# Mutating a minibinder against a Chitinilyticum hemerythrin domain-containing protein

Target, the hemerythrin domain-containing protein: MKRSPELIHFSREHHPALVLAKRIQRAQDGDLDALLPSAAFLDELERHFAAEEAQFALQLGGLAQLASRFNAEHASLRALMHKLHAGDVTALPEFGLLLEAHVRFEERELFPALEADVDGETGFFNSLLNRQGKSPGSAGVAVEV

Starting binder, 92 residues: MTPWEEAERLLEAAERGEGSVEEIVRRIIRLIRDVRELIRRYGGNFMLERLFRKARRAVRRVRNREQLIAALRFIKRLMRKYGLHKLESAAQ

Predicted structure:
């Protein structure tokens, strides 16, 4: 599965998040304290969300259902991250489940839609101009460029 | 003048048969440059940058008025789709 160059770094940042999410989901009750993410990890995850929001804002304006889910899941994860920053390990089970679900949403639904949006417009424009270029009599006057 | 206003003026001129195709193509290329600057200022969406860069490349091959009008209508539609028509080009 090929990821657009513009999205590859987001996909790479998803890997450590998935690793943590899976470890949380597999953990026994007594092991959760050891899985509390570091402040550095949480800060990096916040930067990841902020970069996605900035990067995708203009495209998401035309993808309302995906935008709603994207923003809602970021908001929910941020609320959990705030609790984890305070050391609240009881937030870990929900954080692990939602983090995995969110990464899967982005990789399986959001990123493909963002890619198709741009690639579709590029293809349409080239086809549009090619069709109009095959009607030379309608132009009337040649123009040098 | 905002990029949206320039796009509107160019389309009106092209539809009225005003201006040479070559002259309007050069102004469309400048318009696309200005739109890409808006994109950079408002988040730097690299996928939209690539879209408009490829649009610029395709516009350079426009040779007739039908293509010119189609290109301008397409560019205006993209600007509306991505909300670029609402953005100020000279934000301080």
């Amino acid at each position: 599965m090929k990821r657009s160059p513009e999205l590859i770094h987001f996909s790479r940042e998803h890997h450590p998040a998935l690793v943590l999410a899976k470890r949380i989901q597999r953990a026994q009750d007594g092991d959760l304290d050891a899985l509390l993410p570091s402040a550095a990890f949480l800060d990096e995850l916040e930067r990841h969300f902020a970069a996605e929001e900035a990067q995708f804002a203009l495209q998401l304006g035309g993808l309302a259902q995906l935008a709603s889910r994207f923003n809602a899941e970021h908001a929910s994860l941020r609320a959990l991250m705030h609790k984890l920053h305070a050391g609240d390990v009881t937030a870990l089970p929900e954080f692990g489940l939602l983090l995995e679900a969110h990464v899967r949403f982005e990789e399986r639904e959001l990123f493909p839609a963002l890619e198709a949006d741009v690639d579709g417009e590029t293809g349409f424009f080239n086809s549009l101009l090619n069709r109009q270029g095959k009607s030379p009599g309608s132009a009337g006057v040649a123009v040098e460029v | 003048m905002t990029p949206w206003e320039e796009a509107e003026r160019l389309l009106e001129a092209a539809e009225r048969g005003e201006g040479s195709v070559e002259e309007i193509v050069r102004r469309i290329i400048r318009l696309i440059r200005d739109v890409r600057e808006l994109i950079r200022r408002y988040g730097g969406n690299f996928m939209l940058e690539r879209l408009f860069r490829k649009a610029r490349r395709a516009v350079r091959r426009v040779r007739n008025r039908e293509q010119l009008i189609a290109a301008l209508r397409f560019i205006k539609r993209l600007m509306r789709k991505y909300g670029l028509h609402k953005l100020e080009s000279a934000a301080q």

The site is mostly helical, spanning the target's Ala54 to Gln59 and Leu114 to Gly133, with loop residues Glu6 and Leu7 alongside. The binder meets it chiefly with its third and fourth helices. All structures and binding effects here are computed, not measured. Each mutant is made from the running best, initially the starting binder, and compared with it.

## Asn45→His

Q: Is Asn45→His a predicted gain or loss for binding?

A: Seemingly neither, so it is not kept. The binder's loop residue Asn45 lies against the target's Gln55 and hydrogen-bonds to its backbone. Histidine bonds instead to the backbone of Ala54 and Leu58, touching Gln55, Phe56 and Leu58. One polar attachment probably substitutes for another.

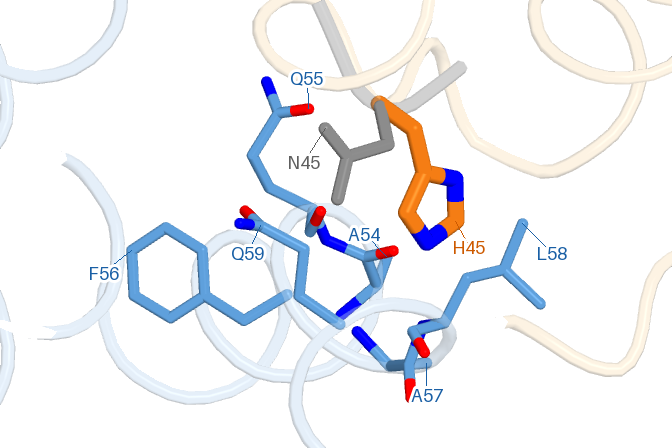
Asn45→His near the target's Ala54 to Gln59, with the old side chain gray, the new one orange and target residues blue. Dashes in these pictures mark polar contacts in a single prediction; the text follows the consensus of the predictions, so the two can differ.

## Gln67→Lys

Q: If we make Gln67→Lys, do we lose predicted affinity?

A: No, it holds, and the running best stands. In the binder's fourth helix, Gln67 touches the target's Leu129, Gln132 and Gly133. Lysine keeps only Leu129, including the hydrogen bond to its backbone, which suggests the other contacts are dispensable.

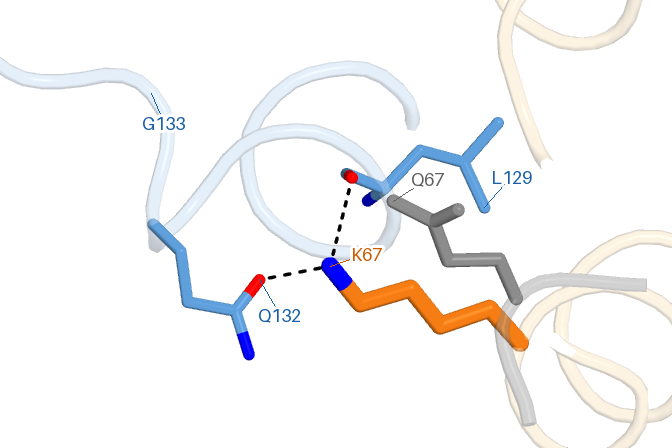
Gln67→Lys beside the target's Leu129, Gln132 and Gly133.

## Val21→Thr

Q: Tighter or looser predicted binding after Val21→Thr?

A: Neither, really, and valine stays. This position in the binder's second helix makes no lasting target contact with either residue, so the added hydroxyl has no evident partner there.

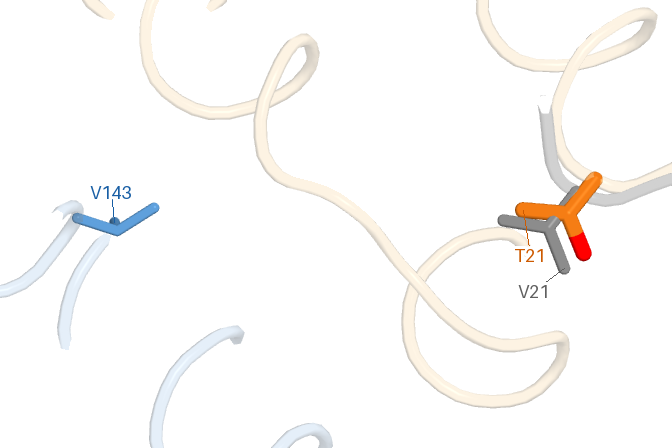
Val21→Thr with the target's Val143.

## Arg63→Ile

Q: Is the Arg63→Ile mutant expected to bind more tightly than the running best?

A: No, about as tightly, and it is set aside. Neither residue holds on to the target from this binder loop, which may be why removing the charge matters little.

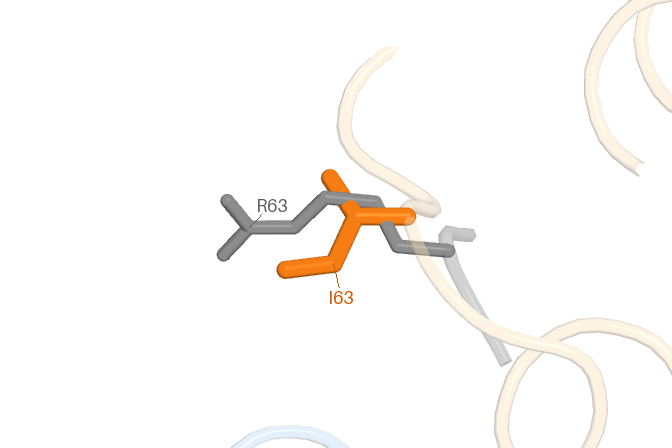
Arg63→Ile, with no target residue near enough to draw.

## Ala70→Pro

Q: Would you call Ala70→Pro a predicted gain or loss?

A: Seemingly a wash, so alanine remains. Ala70, in the binder's fourth helix, rests on the target's Leu128. Proline retains that contact and reaches Gln132, while the binder's Gln67 stops packing against Leu129. Proline often disrupts helices but is perhaps tolerated this near the start of one.

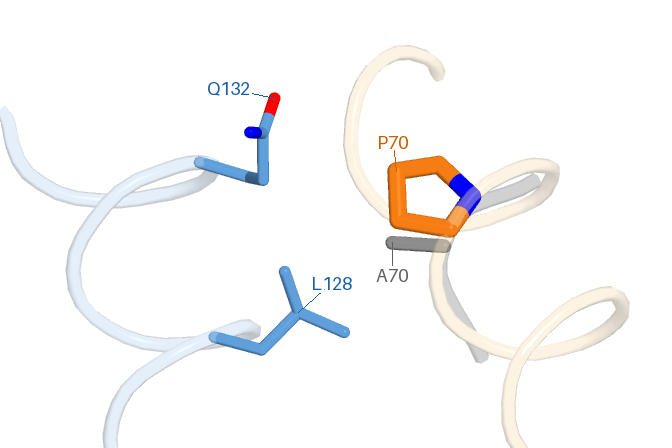
Ala70→Pro beside the target's Leu128 and Gln132.

## Tyr82→His

Q: If we make Tyr82→His, does computed affinity fall?

A: Yes, steeply, and the mutation is dropped. Tyr82, in the binder's fourth helix, lies against the target's Gln59 and Asp117 and hydrogen-bonds to Asp117. With histidine, the binder cannot be placed reliably on the target, so there are no new contacts to compare. The shorter side chain plausibly fails to bridge these two stretches of the site.

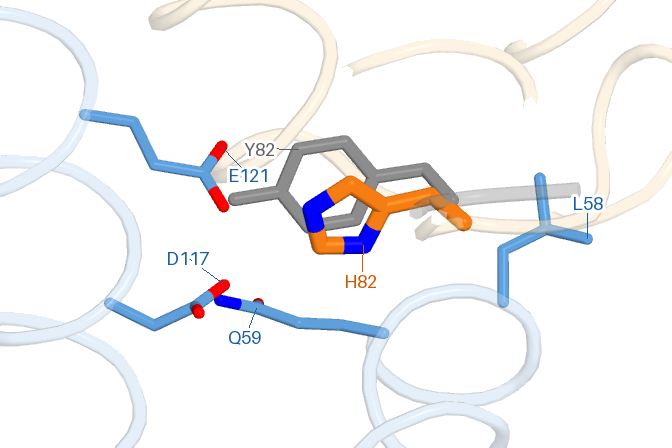
Tyr82→His among the target's Leu58, Gln59, Asp117 and Glu121.

## Leu87→Lys

Q: Tighter or looser modelled binding after Leu87→Lys?

A: Neither, and leucine stays. From the binder's fifth helix, both residues merely graze the target's Leu58, so there is probably little hydrophobic contact to lose.

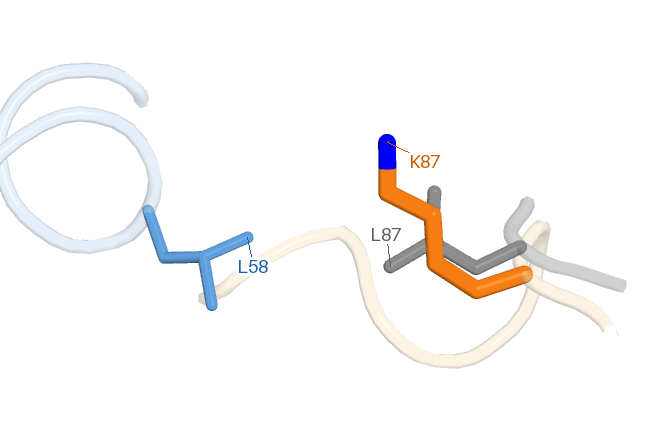
Leu87→Lys near the target's Leu58.

## Glu66→Ile

Q: Does the Glu66→Ile mutant bind more tightly than the running best in the prediction?

A: No, just about as tightly, so it is not adopted. Glu66, early in the binder's fourth helix, leans on the target's Gln132. Isoleucine does likewise, implying that this contact needs no charge.

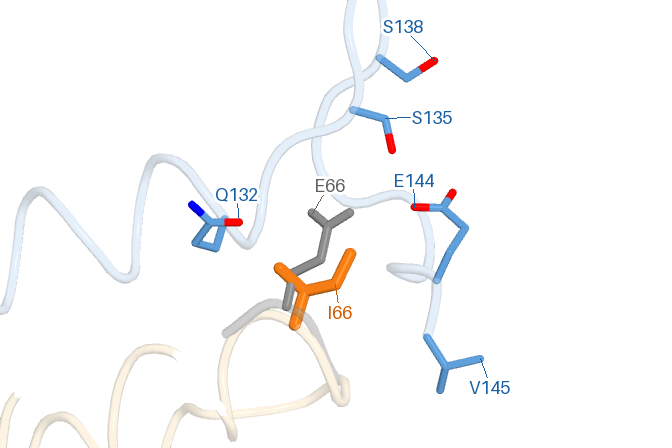
Glu66→Ile near the target's Gln132, Ser135 and Ser138.

## Glu66→Lys

Q: Is Glu66→Lys a gain or a loss for predicted binding?

A: Seemingly neither, and glutamate stays. Lysine reverses the charge and only brushes the target's Gln132. Glutamate has no salt bridge here, which may explain the indifference.

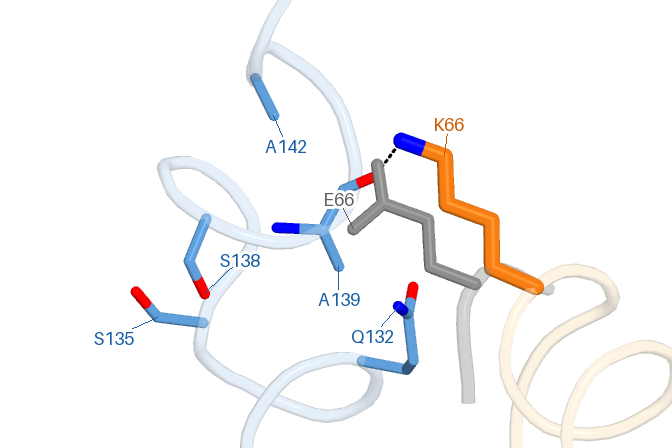
Glu66→Lys near the target's Gln132, Ser135 and Ser138.

## Glu66→Gln

Q: If we make Glu66→Gln, do we lose modelled affinity?

A: No, it is maintained, and the running best is unchanged. The neutral amide has only faint contact with the target's Gln132, so glutamate's closer packing appears to contribute little.

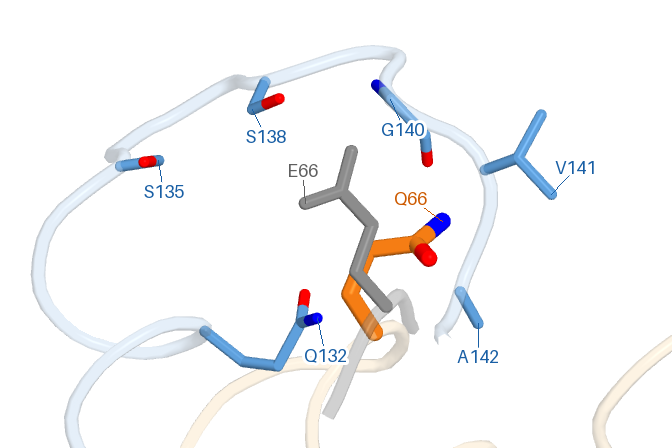
Glu66→Gln near the target's Gln132, Ser135 and Ser138.

## Met47→Leu

Q: Tighter or looser predicted binding after Met47→Leu?

A: Tighter, and this becomes the running best. Met47, in the binder's third helix, nestles among the target's Glu6, Leu7, Leu114, Glu115 and Val118. Leucine touches the same residues, while the binder's Ile39 leaves the target's Leu58 and its Glu66 eases away from Gln132. The contacts alone do not explain the gain. Leucine may fit this partly hydrophobic patch with less flexibility to give up.

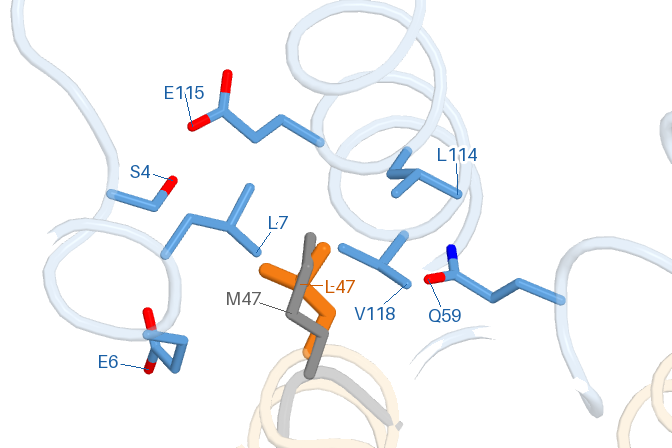
Met47→Leu among the target's Glu6, Leu7, Leu114, Glu115 and Val118.

## Phe46→Leu

Q: Is the Phe46→Leu mutant predicted to bind more tightly than the running best?

A: Yes, more tightly, so Leu46 is carried forward alongside Leu47. In the running best, the third helix's Phe46 touches the target's Glu6, His9 and Gln55, and its backbone hydrogen-bonds to Gln55. Leucine keeps only the Glu6 contact, which leaves the gain unexplained. A smaller side chain might settle more easily against these polar neighbours.

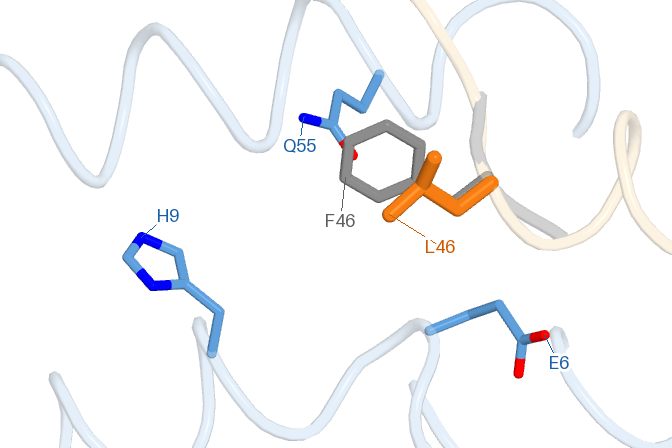
Phe46→Leu beside the target's Glu6, His9 and Gln55.

## Leu84→Ile

Q: Would you call Leu84→Ile a computed gain or loss for binding?

A: Seemingly a wash, so it is not kept. Leu84, in the binder's fifth helix, now just skims the target's Leu58. Isoleucine loses that touch while the binder's Leu87 moves against Leu58, possibly compensating. The salt bridge from the binder's Arg53 to the target's Glu6 also disappears, without evident cost.

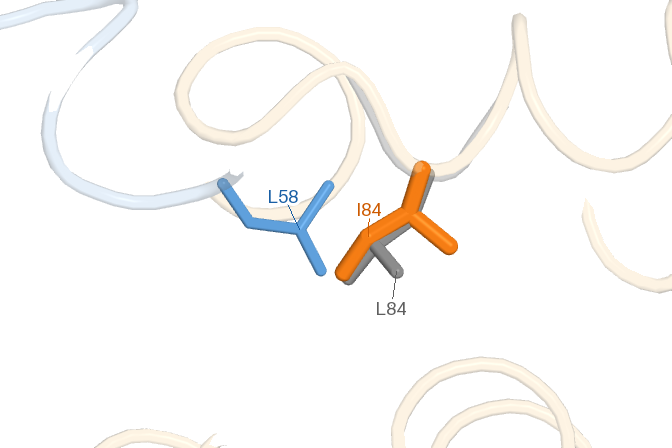
Leu84→Ile near the target's Leu58.

## Leu47→Ile

Q: If we make Leu47→Ile, do we lose predicted affinity?

A: Yes, it falls, and leucine stays. Isoleucine keeps the target's Glu6, Leu7 and Val118 but loses Leu114 and Glu115, and the binder's Arg53 no longer pairs with Glu6. Methionine and leucine both reach the whole patch, so isoleucine's branching next to the backbone probably gives it a less suitable shape.

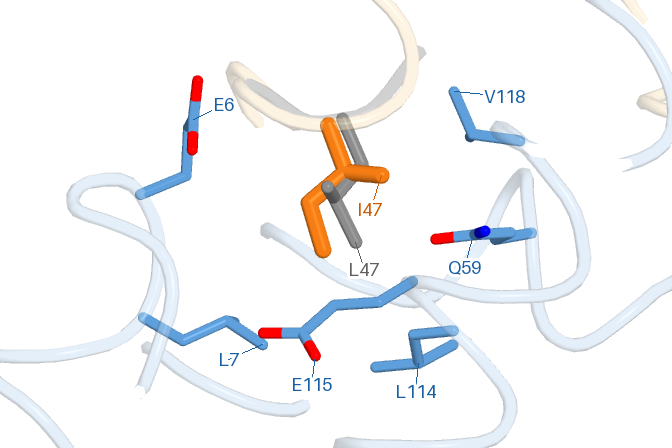
Leu47→Ile among the target's Glu6, Leu7, Leu114, Glu115 and Val118.

## Glu66→His

Q: Tighter or looser computed binding after Glu66→His?

A: Neither, really, and glutamate remains. By now the binder's Glu66 scarcely meets the target's Gln132, and histidine does no more. Acidic, basic, neutral polar and hydrophobic residues all seem acceptable at this edge.

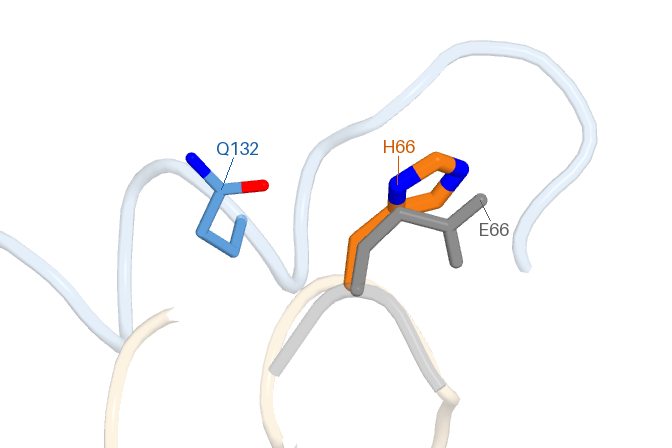
Glu66→His near the target's Gln132.

## Asn45→Tyr

Q: Is the Asn45→Tyr mutant expected to bind more tightly than the running best?

A: No, less tightly, and it is discarded. The binder's Asn45 now hydrogen-bonds to the target's Gln59 as well as the Gln55 backbone. Tyrosine lies against Gln55 and Leu58 but forms neither bond. Since histidine made hydrogen bonds of its own and was tolerated earlier, polar attachment seems to matter more than bulk here.

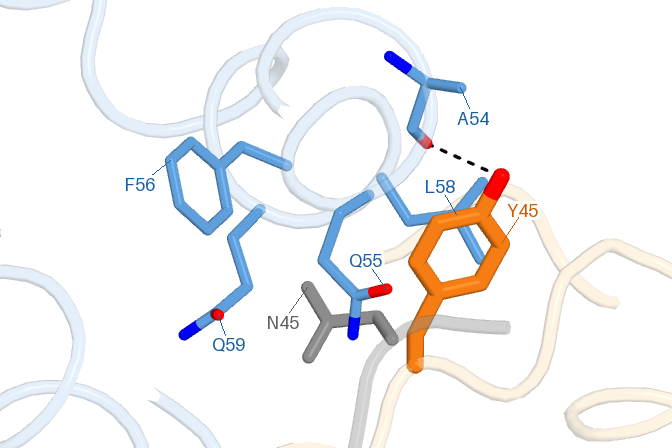
Asn45→Tyr beside the target's Gln55, Leu58 and Gln59.

## Leu87→Glu

Q: Is Leu87→Glu a predicted gain or loss for binding?

A: Seemingly neither, so the running best stands. Glutamate gives up leucine's glancing contact with the target's Leu58, which the binder's Tyr42 now touches. Tolerance of either charge suggests that position 87 is peripheral.

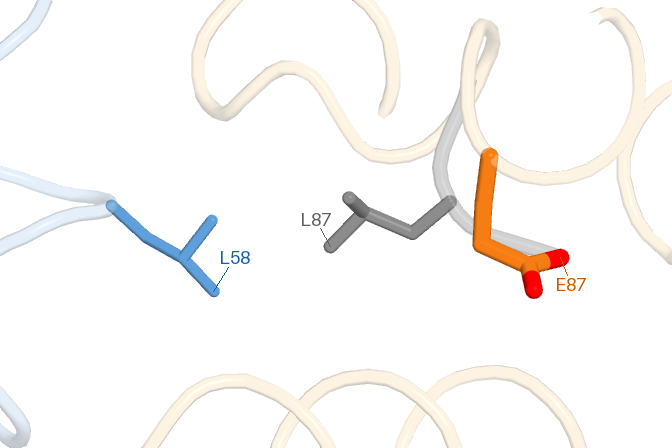
Leu87→Glu near the target's Leu58.

## Phe74→Ala

Q: If we make Phe74→Ala, do we lose modelled affinity?

A: No, it holds, though the mutation is not adopted. Phe74, in the binder's fourth helix, covers the target's Glu121, Phe124 and Phe125, whereas alanine touches only Phe125. The binder's Ile75 now meets Phe125, and its Ala71 shifts from Phe125 to Leu129. This repacking may offset the missing ring.

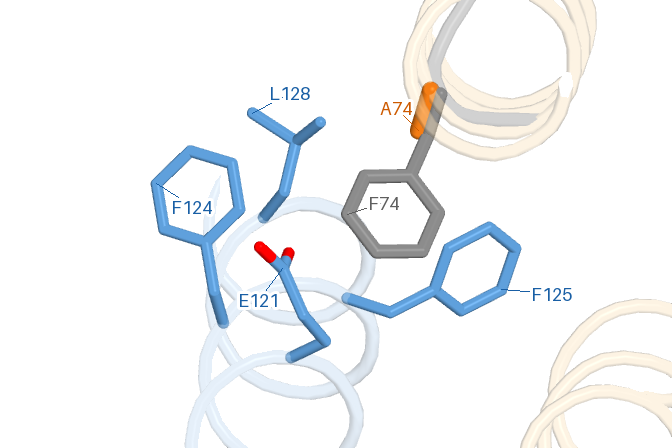
Phe74→Ala beside the target's Glu121, Phe124, Phe125 and Leu128.

## What the target wants

The best design carries Met47→Leu and Phe46→Leu. It is predicted to bind far better than the starting binder, with a confidently modelled interface.

Its sequence: MTPWEEAERLLEAAERGEGSVEEIVRRIIRLIRDVRELIRRYGGNLLLERLFRKARRAVRRVRNREQLIAALRFIKRLMRKYGLHKLESAAQ

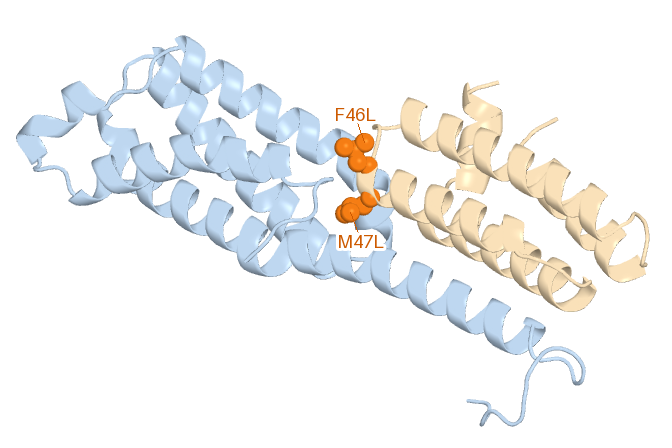
The final complex, with the target pale blue, the binder pale orange and side chains that differ from the start as orange spheres.

The predictions favor leucine at binder position 47, against the target's Leu7, Leu114 and Val118, and leucine over phenylalanine at 46, beside Glu6. They also favor a compact hydrogen-bonding residue at 45, near Gln55, and tyrosine at 82, linking Gln59 and Asp117.

Other modelled contacts are untested by mutation. The binder's Arg50, Arg53, Arg77 and Lys81 form salt bridges across an acidic surface made of the target's Glu6, Asp117, Asp119 and Glu121. The binder's nonpolar Ala55, Ala58, Val59 and Ala71 surround the target's Phe125, and its Leu48 rests on Leu58 and Gln59.

Binder positions 21, 63, 66, 67, 70, 74, 84 and 87 tolerate the substitutions tried, without predicted gain. The predictions argue against isoleucine at 47, tyrosine at 45 and, most strongly, histidine at 82.